# Nanobody mutations against a DUF1569 protein

The target was a DUF1569 domain-containing protein from Bacteroidota. Its binding site included a largely hydrophobic helical stretch and an adjoining loop rich in proline and basic residues.

Target sequence: MKHSIFEPNVKPLLFDRVDRLTADTKGKWGKLTATQMIRHLSEANRLAFAEKPLPDRSSFLTRTLFKWMFLSNIKPPGREKGKVQTFPEVDVVQLGLALEELEMEKARYKATVEHMIDAPSLQPTHTLFGKMSRNDWGHLAYAHADYHLTQFGL

Starting nanobody sequence: EVQLVESGGGVVQPGRSLRLSCAASGFTFEDDQDHWVRQAPGKGLEWIGNIDYDGDTDYNPSLKSLVTISRDDSTNTLYLQMNSLRAEDTAIYYCARFTIYYKPGLPVPLSDSWGKGTLVTVSS

Structure prediction before any mutation:
């Protein structure tokens, strides 16, 4: 279902789902651990308020069809066969990020959501989706979190 | 290079069913996915669904009860069955083949091939 982190009732429900995650929760697909998954969400959200944008890697297809699919909260085809990967600047495994304990990583994630809500402006572009309104960031942040929480049965 | 040709469009009355075909030529790879996409007048592209190399299907949840995607491997032909058509289903319907090579850290298709589309008009 399409939602935005800027809707008043969405944040509490999203955070409740995050709070139910435990360190030994297993994903229904993919290779991420619970702690890696939460950190991945944090790193993706940081793109919305990063001072310097990532390079433009967009194409007509990513700016149109794929943007519409992701913002509409349509789960990517091929996810259960490992055909859905992420880009390097938010890939916790490829970056070799030093993870903190799960409860600290949950707090980090929640802080990124609060920062997006409180920020006076957000990045005007996304490396794959091109031009981004504030409303687009709100839908993307929700859809991305919903995808991974669903991946973990939450 | 793969060539894709849609057919079966036309004018249909509301409530009727219609089957679109997409004839594909060229070689098929294990990472290919065949997709149906539509564009209504004045609107953006809307994903309908896909069928992958193994025959597994996935659908736009808002359309899942109304559409079925299938493939006849002996003729290399993709089908879209649409039921209970409404005026809002008026659109150009495209088939597309995405060759998905996931380079580490690049979650985008490496290539895409599109047909020219077939117009479906749902009108009284």
């Amino acid at each position: 279902m399409k939602h935005s982190i800027f809707e008043p009732n969405v944040k509490p429900l999203l955070f409740d789902r995050v709070d139910r995650l435990t360190a030994d929760t297993k994903g229904k697909w993919g290779k991420l651990t619970a702690t890696q998954m939460i950190r991945h969400l944090s790193e993706a959200n940081r793109l919305a308020f990063a001072e310097k944008p990532l390079p433009d890697r967009s194409s007509f297809l990513t700016r149109t069809l794929f943007k519409w699919m992701f913002l509409s909260n349509i789960k990517p085809p091929g996810r259960e066969k490992g055909k859905v990967q992420t880009f390097p600047e938010v890939d916790v495994v490829q970056l070799g990020l030093a993870l903190e304990e799960l409860e600290m990583e949950k707090a980090r994630y929640k802080a990124t959501v609060e920062h997006m809500i409180d920020a006076p402006s957000l990045q005007p572009t996304h490396t794959l989706f091109g031009k981004m309104s504030r409303n687009d960031w709100g839908h993307l942040a929700y859809a991305h979190a919903d995808y991974h929480l669903t991946q973990f049965g939450l | 290079e793969v060539q894709l040709v849609e057919s079966g469009g036309g004018v249909v009355q509301p409530g009727r069913s219609l089957r679109l075909s997409c004839a594909a030529s060229g070689f098929t790879f294990e990472d290919d996915q065949d997709h149906w996409v539509r564009q209504a007048p004045g609107k953006g592209l809307e994903w309908i669904g896909n069928i992958d190399y193994d025959g597994d299907t996935d659908y736009n949840p808002s359309l899942k009860s109304l559409v079925t995607i299938s493939r006849d491997d002996s003729t290399n032909t993709l089908y879209l069955q649409m039921n209970s058509l409404r005026a809002e289903d008026t659109a150009i319907y495209y088939c597309a083949r995405f060759t998905i090579y996931y380079k580490p850290g690049l979650p985008v298709p490496l290539s895409d091939s599109w047909g020219k589309g077939t117009l479906v008009t749902v009108s009284s």

None of these binders was made or assayed; all structures and binding effects were computed. Numbering runs sequentially along each chain, without an antibody scheme. Each round mutated the best design so far, and only improvements were carried forward.

## Round 1: F to R at position 98, L to K at position 106

When these two mutations were applied, predicted binding fell sharply. In CDR3, binder F98 had rested against target L61, L65 and F66, while binder L106 had no lasting contact. The variant could not be placed reliably. A charge facing that hydrophobic patch was a plausible cause, though neither mutation was tried alone.

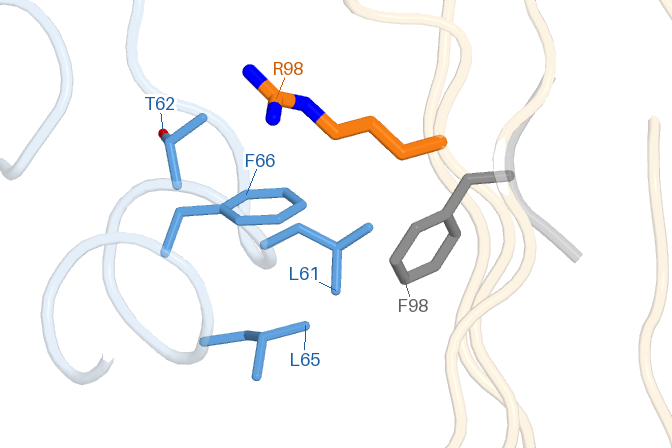
F to R at position 98 near target L61, T62, L65 and F66, with the old side chain gray, the new one orange and target residues blue. In every panel, a dashed line is a polar contact in that particular model; the description keeps to bonds found in a majority of the models.

## Round 2: L to I at position 106

Introducing isoleucine here improved predicted binding, and it was kept. Neither side chain held a steady target contact from this CDR3 position. Binder D56 gained packing against target K81, but the contacts did not clearly explain the benefit.

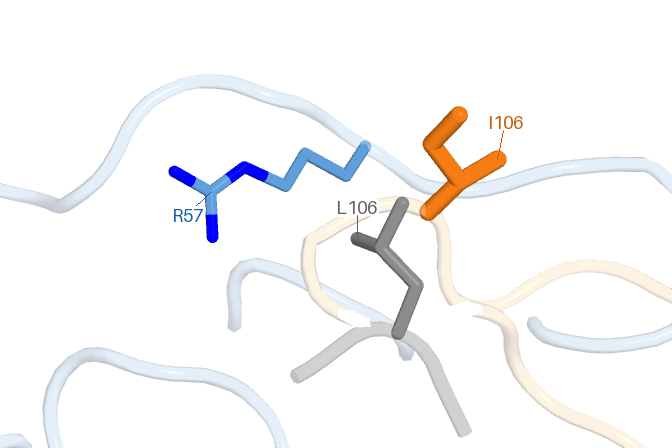
L to I at position 106, with target R57.

## Round 3: D to A at position 112

The computed verdict on alanine here was a large loss. Binder D112, in CDR3, had leaned on target L61, and without it no dependable pose emerged. That contact alone hardly explained so large an effect.

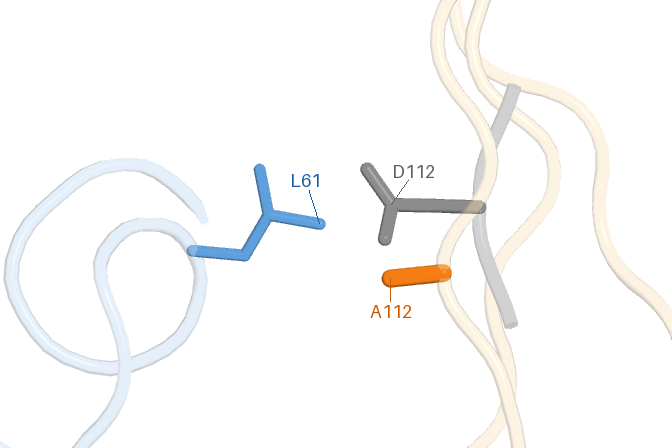
D to A at position 112, with target L61.

## Round 4: D to Y at position 52, D to W at position 58

This double variant, set against the best design so far, was predicted to bind far more weakly. In CDR2, D52 and D58 had formed salt bridges with target K81 and R79, respectively. In a shifted pose, Y52 met target K83 and W58 covered target M69 and I74 through P77, while framework L45 and E46 lost target L65 and W68. The added aromatic surface apparently did not repay these losses.

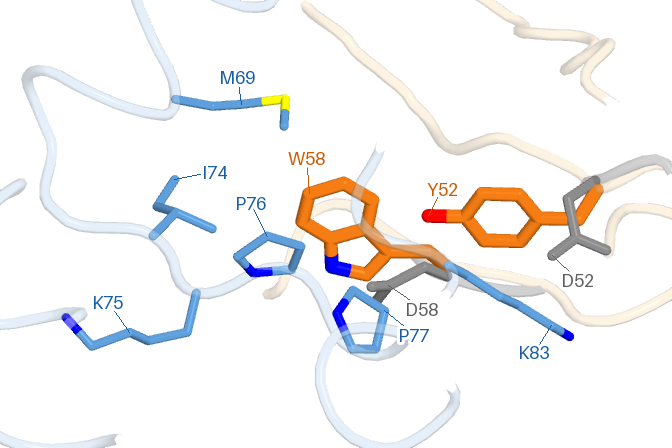
D to W at position 58 and D to Y at position 52 near target M69, I74, P77 and K83, with the old binder laid onto the new pose.

## Round 5: D to G at position 54, Y to F at position 102

With both mutations applied, expected binding dropped steeply. Binder D54 had paired with target K81, and binder Y102 had only grazed target T62, F66 and Q85. The variant had no trustworthy pose, and the effects of removing the charge and the hydroxyl could not be separated.

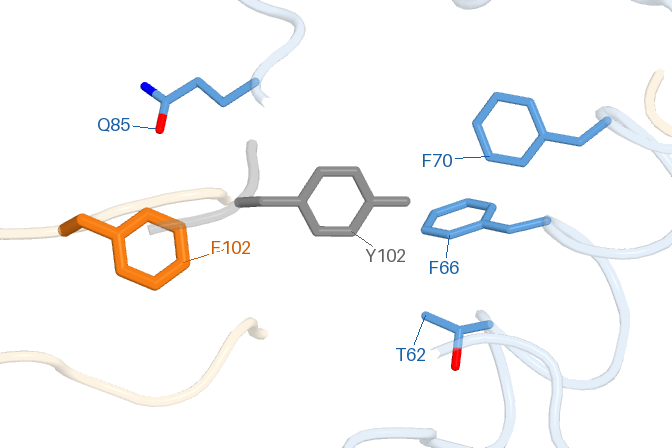
Y to F at position 102 near target T62, F66, F70 and Q85, with the variant laid onto the earlier pose.

## Round 6: D to E at position 112

Introducing glutamate brought a large decline in predicted binding. Where D112 had touched target L61, E112 left the binder's placement uncertain. Since alanine also fared badly, aspartate's particular geometry may have mattered, perhaps in shaping CDR3; charge alone seemed insufficient.

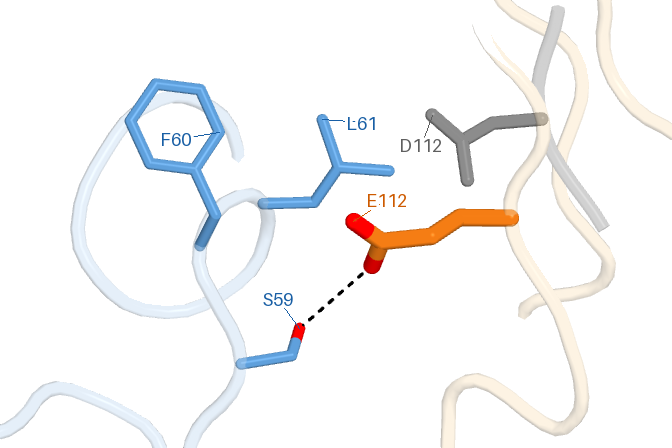
D to E at position 112, with target S59, F60 and L61.

## Round 7: P to G at position 104, S to K at position 111

The computed verdict on this CDR3 pair was a gain, and both mutations were kept. P104 had only brushed target Q85, whereas the G104 backbone hydrogen-bonded to target H40, H144 and H148. Position 111 had no stable contact before or after.

The pose shifted: binder I100 and Y102 engaged target P76, while binder D52 and D54 gave up their salt bridges to target K81. Glycine's small size and flexibility may have let the backbone reach the histidines, but its contribution was not isolated.

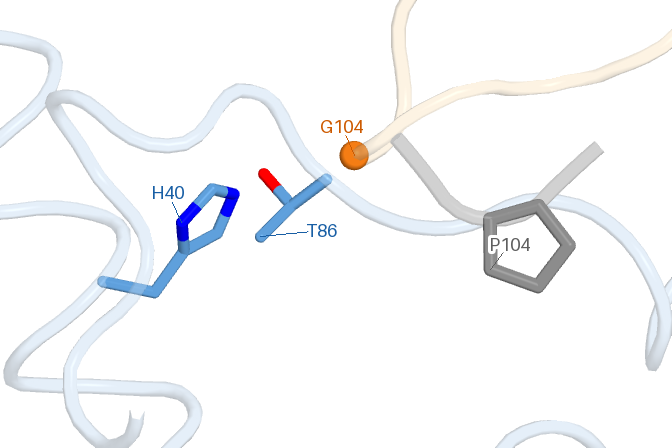
P to G at position 104 near target H40 and T86, with the old binder laid onto the new pose.

## Round 8: K to V at position 103

The valine variant was a stronger predicted binder than the best design so far and replaced it. K103 had lain along target Q85, T86 and F87; V103 kept the latter two, which probably suited a compact, uncharged side chain. Binder D31 gained a salt bridge to target R79 and binder Y102 a backbone hydrogen bond to it, although G104 lost its bond to target H148.

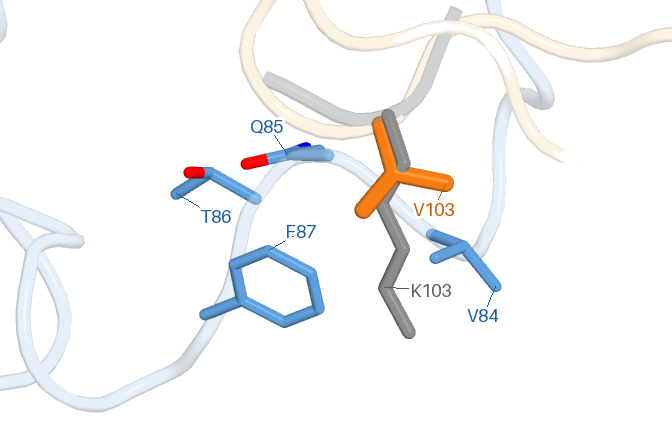
K to V at position 103, with target V84, Q85, T86 and F87.

## Round 9: Q to E at position 33

When this CDR1 mutation was applied, predicted binding went down. Q33 had packed against target P77 and hydrogen-bonded to its backbone. E33 instead formed a salt bridge with target K75, the pose moved, and binder D31 lost its bridge to target R79. Glutamate cannot donate a hydrogen bond to proline's carbonyl, which may explain the preference for glutamine.

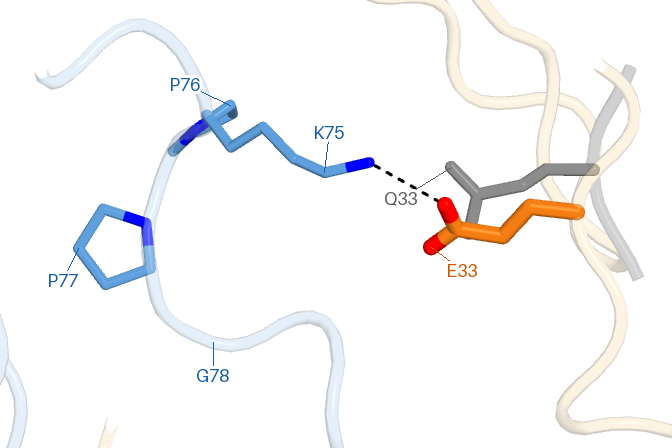
Q to E at position 33, with target K75, P76, P77 and G78.

## Round 10: P to L at position 107

Introducing leucine produced a steep decline in modelled binding. Binder P107 had nestled among target F66, F70 and P76, but L107 found no steady partner. Binder Q33 and I100 also lost packing against target P77 and P76. The proline ring probably both fitted this surface and held the turn of CDR3.

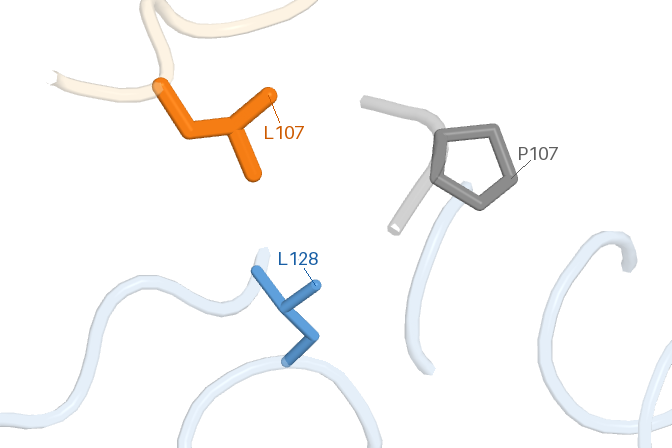
P to L at position 107 with target L128, the old binder laid onto the new pose.

## Round 11: N to S at position 50, G to P at position 104

The computed verdict on these two mutations was a large loss. CDR2 position 50 only skimmed target P77 either way. P104 touched target T86 but lacked glycine's backbone hydrogen bonds to target H40, H144 and Q85, and the pose shifted. Proline's rigidity and missing amide hydrogen were likely factors, though serine could have contributed.

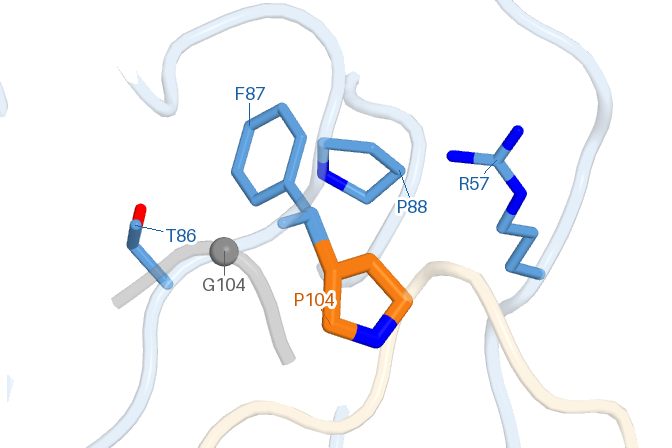
G to P at position 104 with target R57, T86, F87 and P88, the old binder laid onto the new pose.

## Round 12: G to F at position 104, G to D at position 105

Against the best design so far, this double variant was a much weaker predicted binder. F104 reached target A44, L47 and V90 but lost the backbone bonds to target H40 and H144. D105 hydrogen-bonded to target H40 and H148, where G105 had made only glancing contacts. The pose changed, and binder I100 left target P76 and G78, suggesting that the added bulk displaced CDR3.

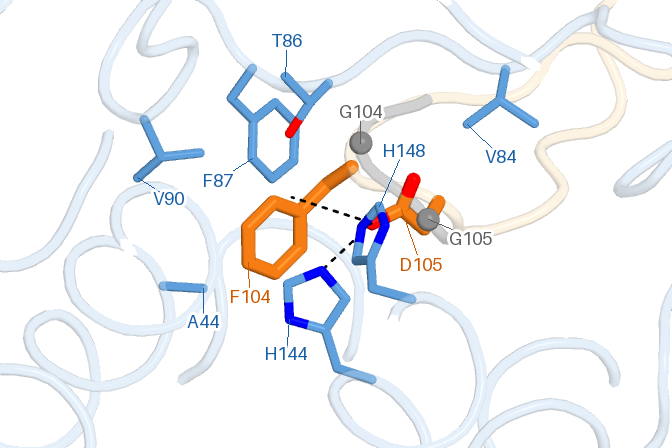
G to F at position 104 and G to D at position 105, with target A44, V90, H144 and H148.

## Round 13: Y to S at position 102

With serine put in place, expected binding fell a long way. Y102 had packed against target G78 and Y147 and hydrogen-bonded to the backbone of target P76 and R79. In the altered pose, S102 made backbone bonds to target K83 and Q85 instead. It was probably too short to span the same surface.

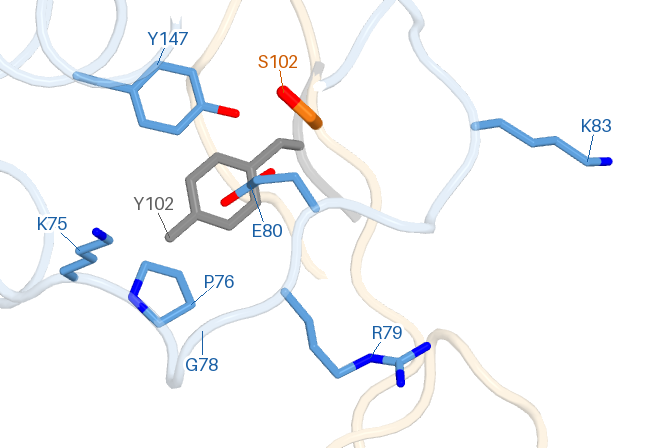
Y to S at position 102, with target P76, G78, R79, K83 and Y147.

## Round 14: V to E at position 103

Introducing glutamate here lowered predicted binding. V103 had sat against target T86 and F87, whereas E103 held no persistent contact. With lysine also behind valine, this spot appeared to prefer a nonpolar side chain to either charge.

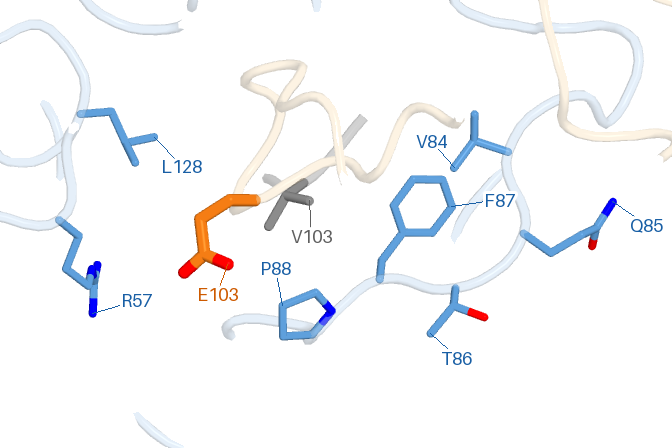
V to E at position 103, with target Q85, T86, F87 and L128.

## Round 15: Y to E at position 102

The computed verdict on glutamate at this position was a large loss. E102 still touched target Y147 and hydrogen-bonded to it, but traded tyrosine's contacts at target P76, G78 and R79 for K83, V84 and Q85. As with serine, polar contacts seemed unable to replace the aromatic side chain's fit.

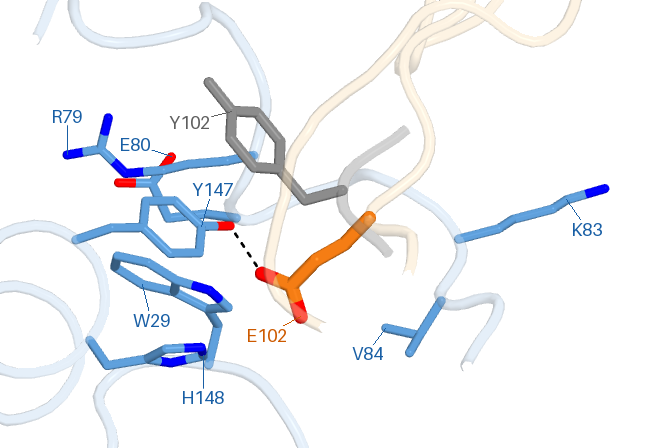
Y to E at position 102, with target R79, K83, V84 and Y147.

## Round 16: G to N at position 104, L to E at position 110

The variant with both mutations was predicted to bind much more weakly than the best design so far. N104 hydrogen-bonded to target H40 and T86 in place of glycine's backbone bonds to the histidines. E110 lost leucine's packing against target K81, and binder I100 lost target P76 and G78. Either mutation, or both, could have been responsible.

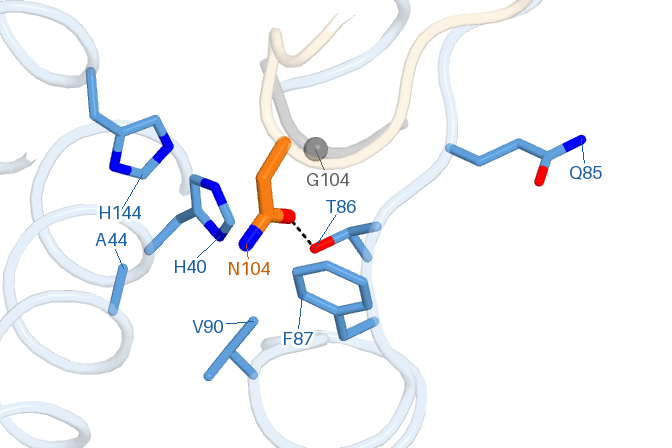
G to N at position 104, with target H40, Q85, T86, F87 and H144.

## The final design and what the target favored

The overall best design came from round 8 and was predicted to bind far better than the start. It carried K to V at position 103, P to G at position 104, L to I at position 106 and S to K at position 111.

Final sequence: EVQLVESGGGVVQPGRSLRLSCAASGFTFEDDQDHWVRQAPGKGLEWIGNIDYDGDTDYNPSLKSLVTISRDDSTNTLYLQMNSLRAEDTAIYYCARFTIYYVGGIPVPLKDSWGKGTLVTVSS

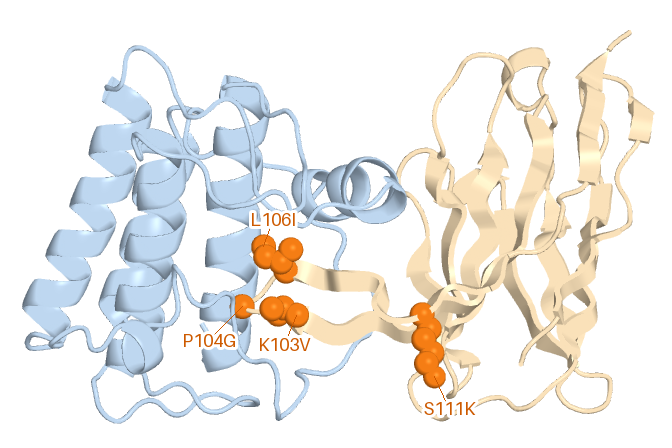
The final complex, with the target pale blue, the binder pale orange and side chains that differ from the start as orange spheres.

The predictions favored hydrophobic cover for the target's helical stretch around L61, L65 and F66, supplied by binder F98 and framework V37, W47 and W114. Along the target's P76 to R79 loop, they favored an amide at binder position 33 and tyrosine at 102, supported by I100 and by D31 pairing with target R79.

Further along CDR3, they favored compact, nonpolar valine at 103, proline at 107 and isoleucine at 106, which ended up against target F70, L128 and F129. Glycine at 104 offered its backbone to target H40 and H144, although that position was only ever mutated alongside another.

The predictions argued against charge at binder position 103, glutamate at 33 or 102, and replacing D112. Less certainly, they disfavored charge at 98 and bulk at 104. New contacts were no guarantee of better predicted binding, especially when existing ones along the target loop were lost.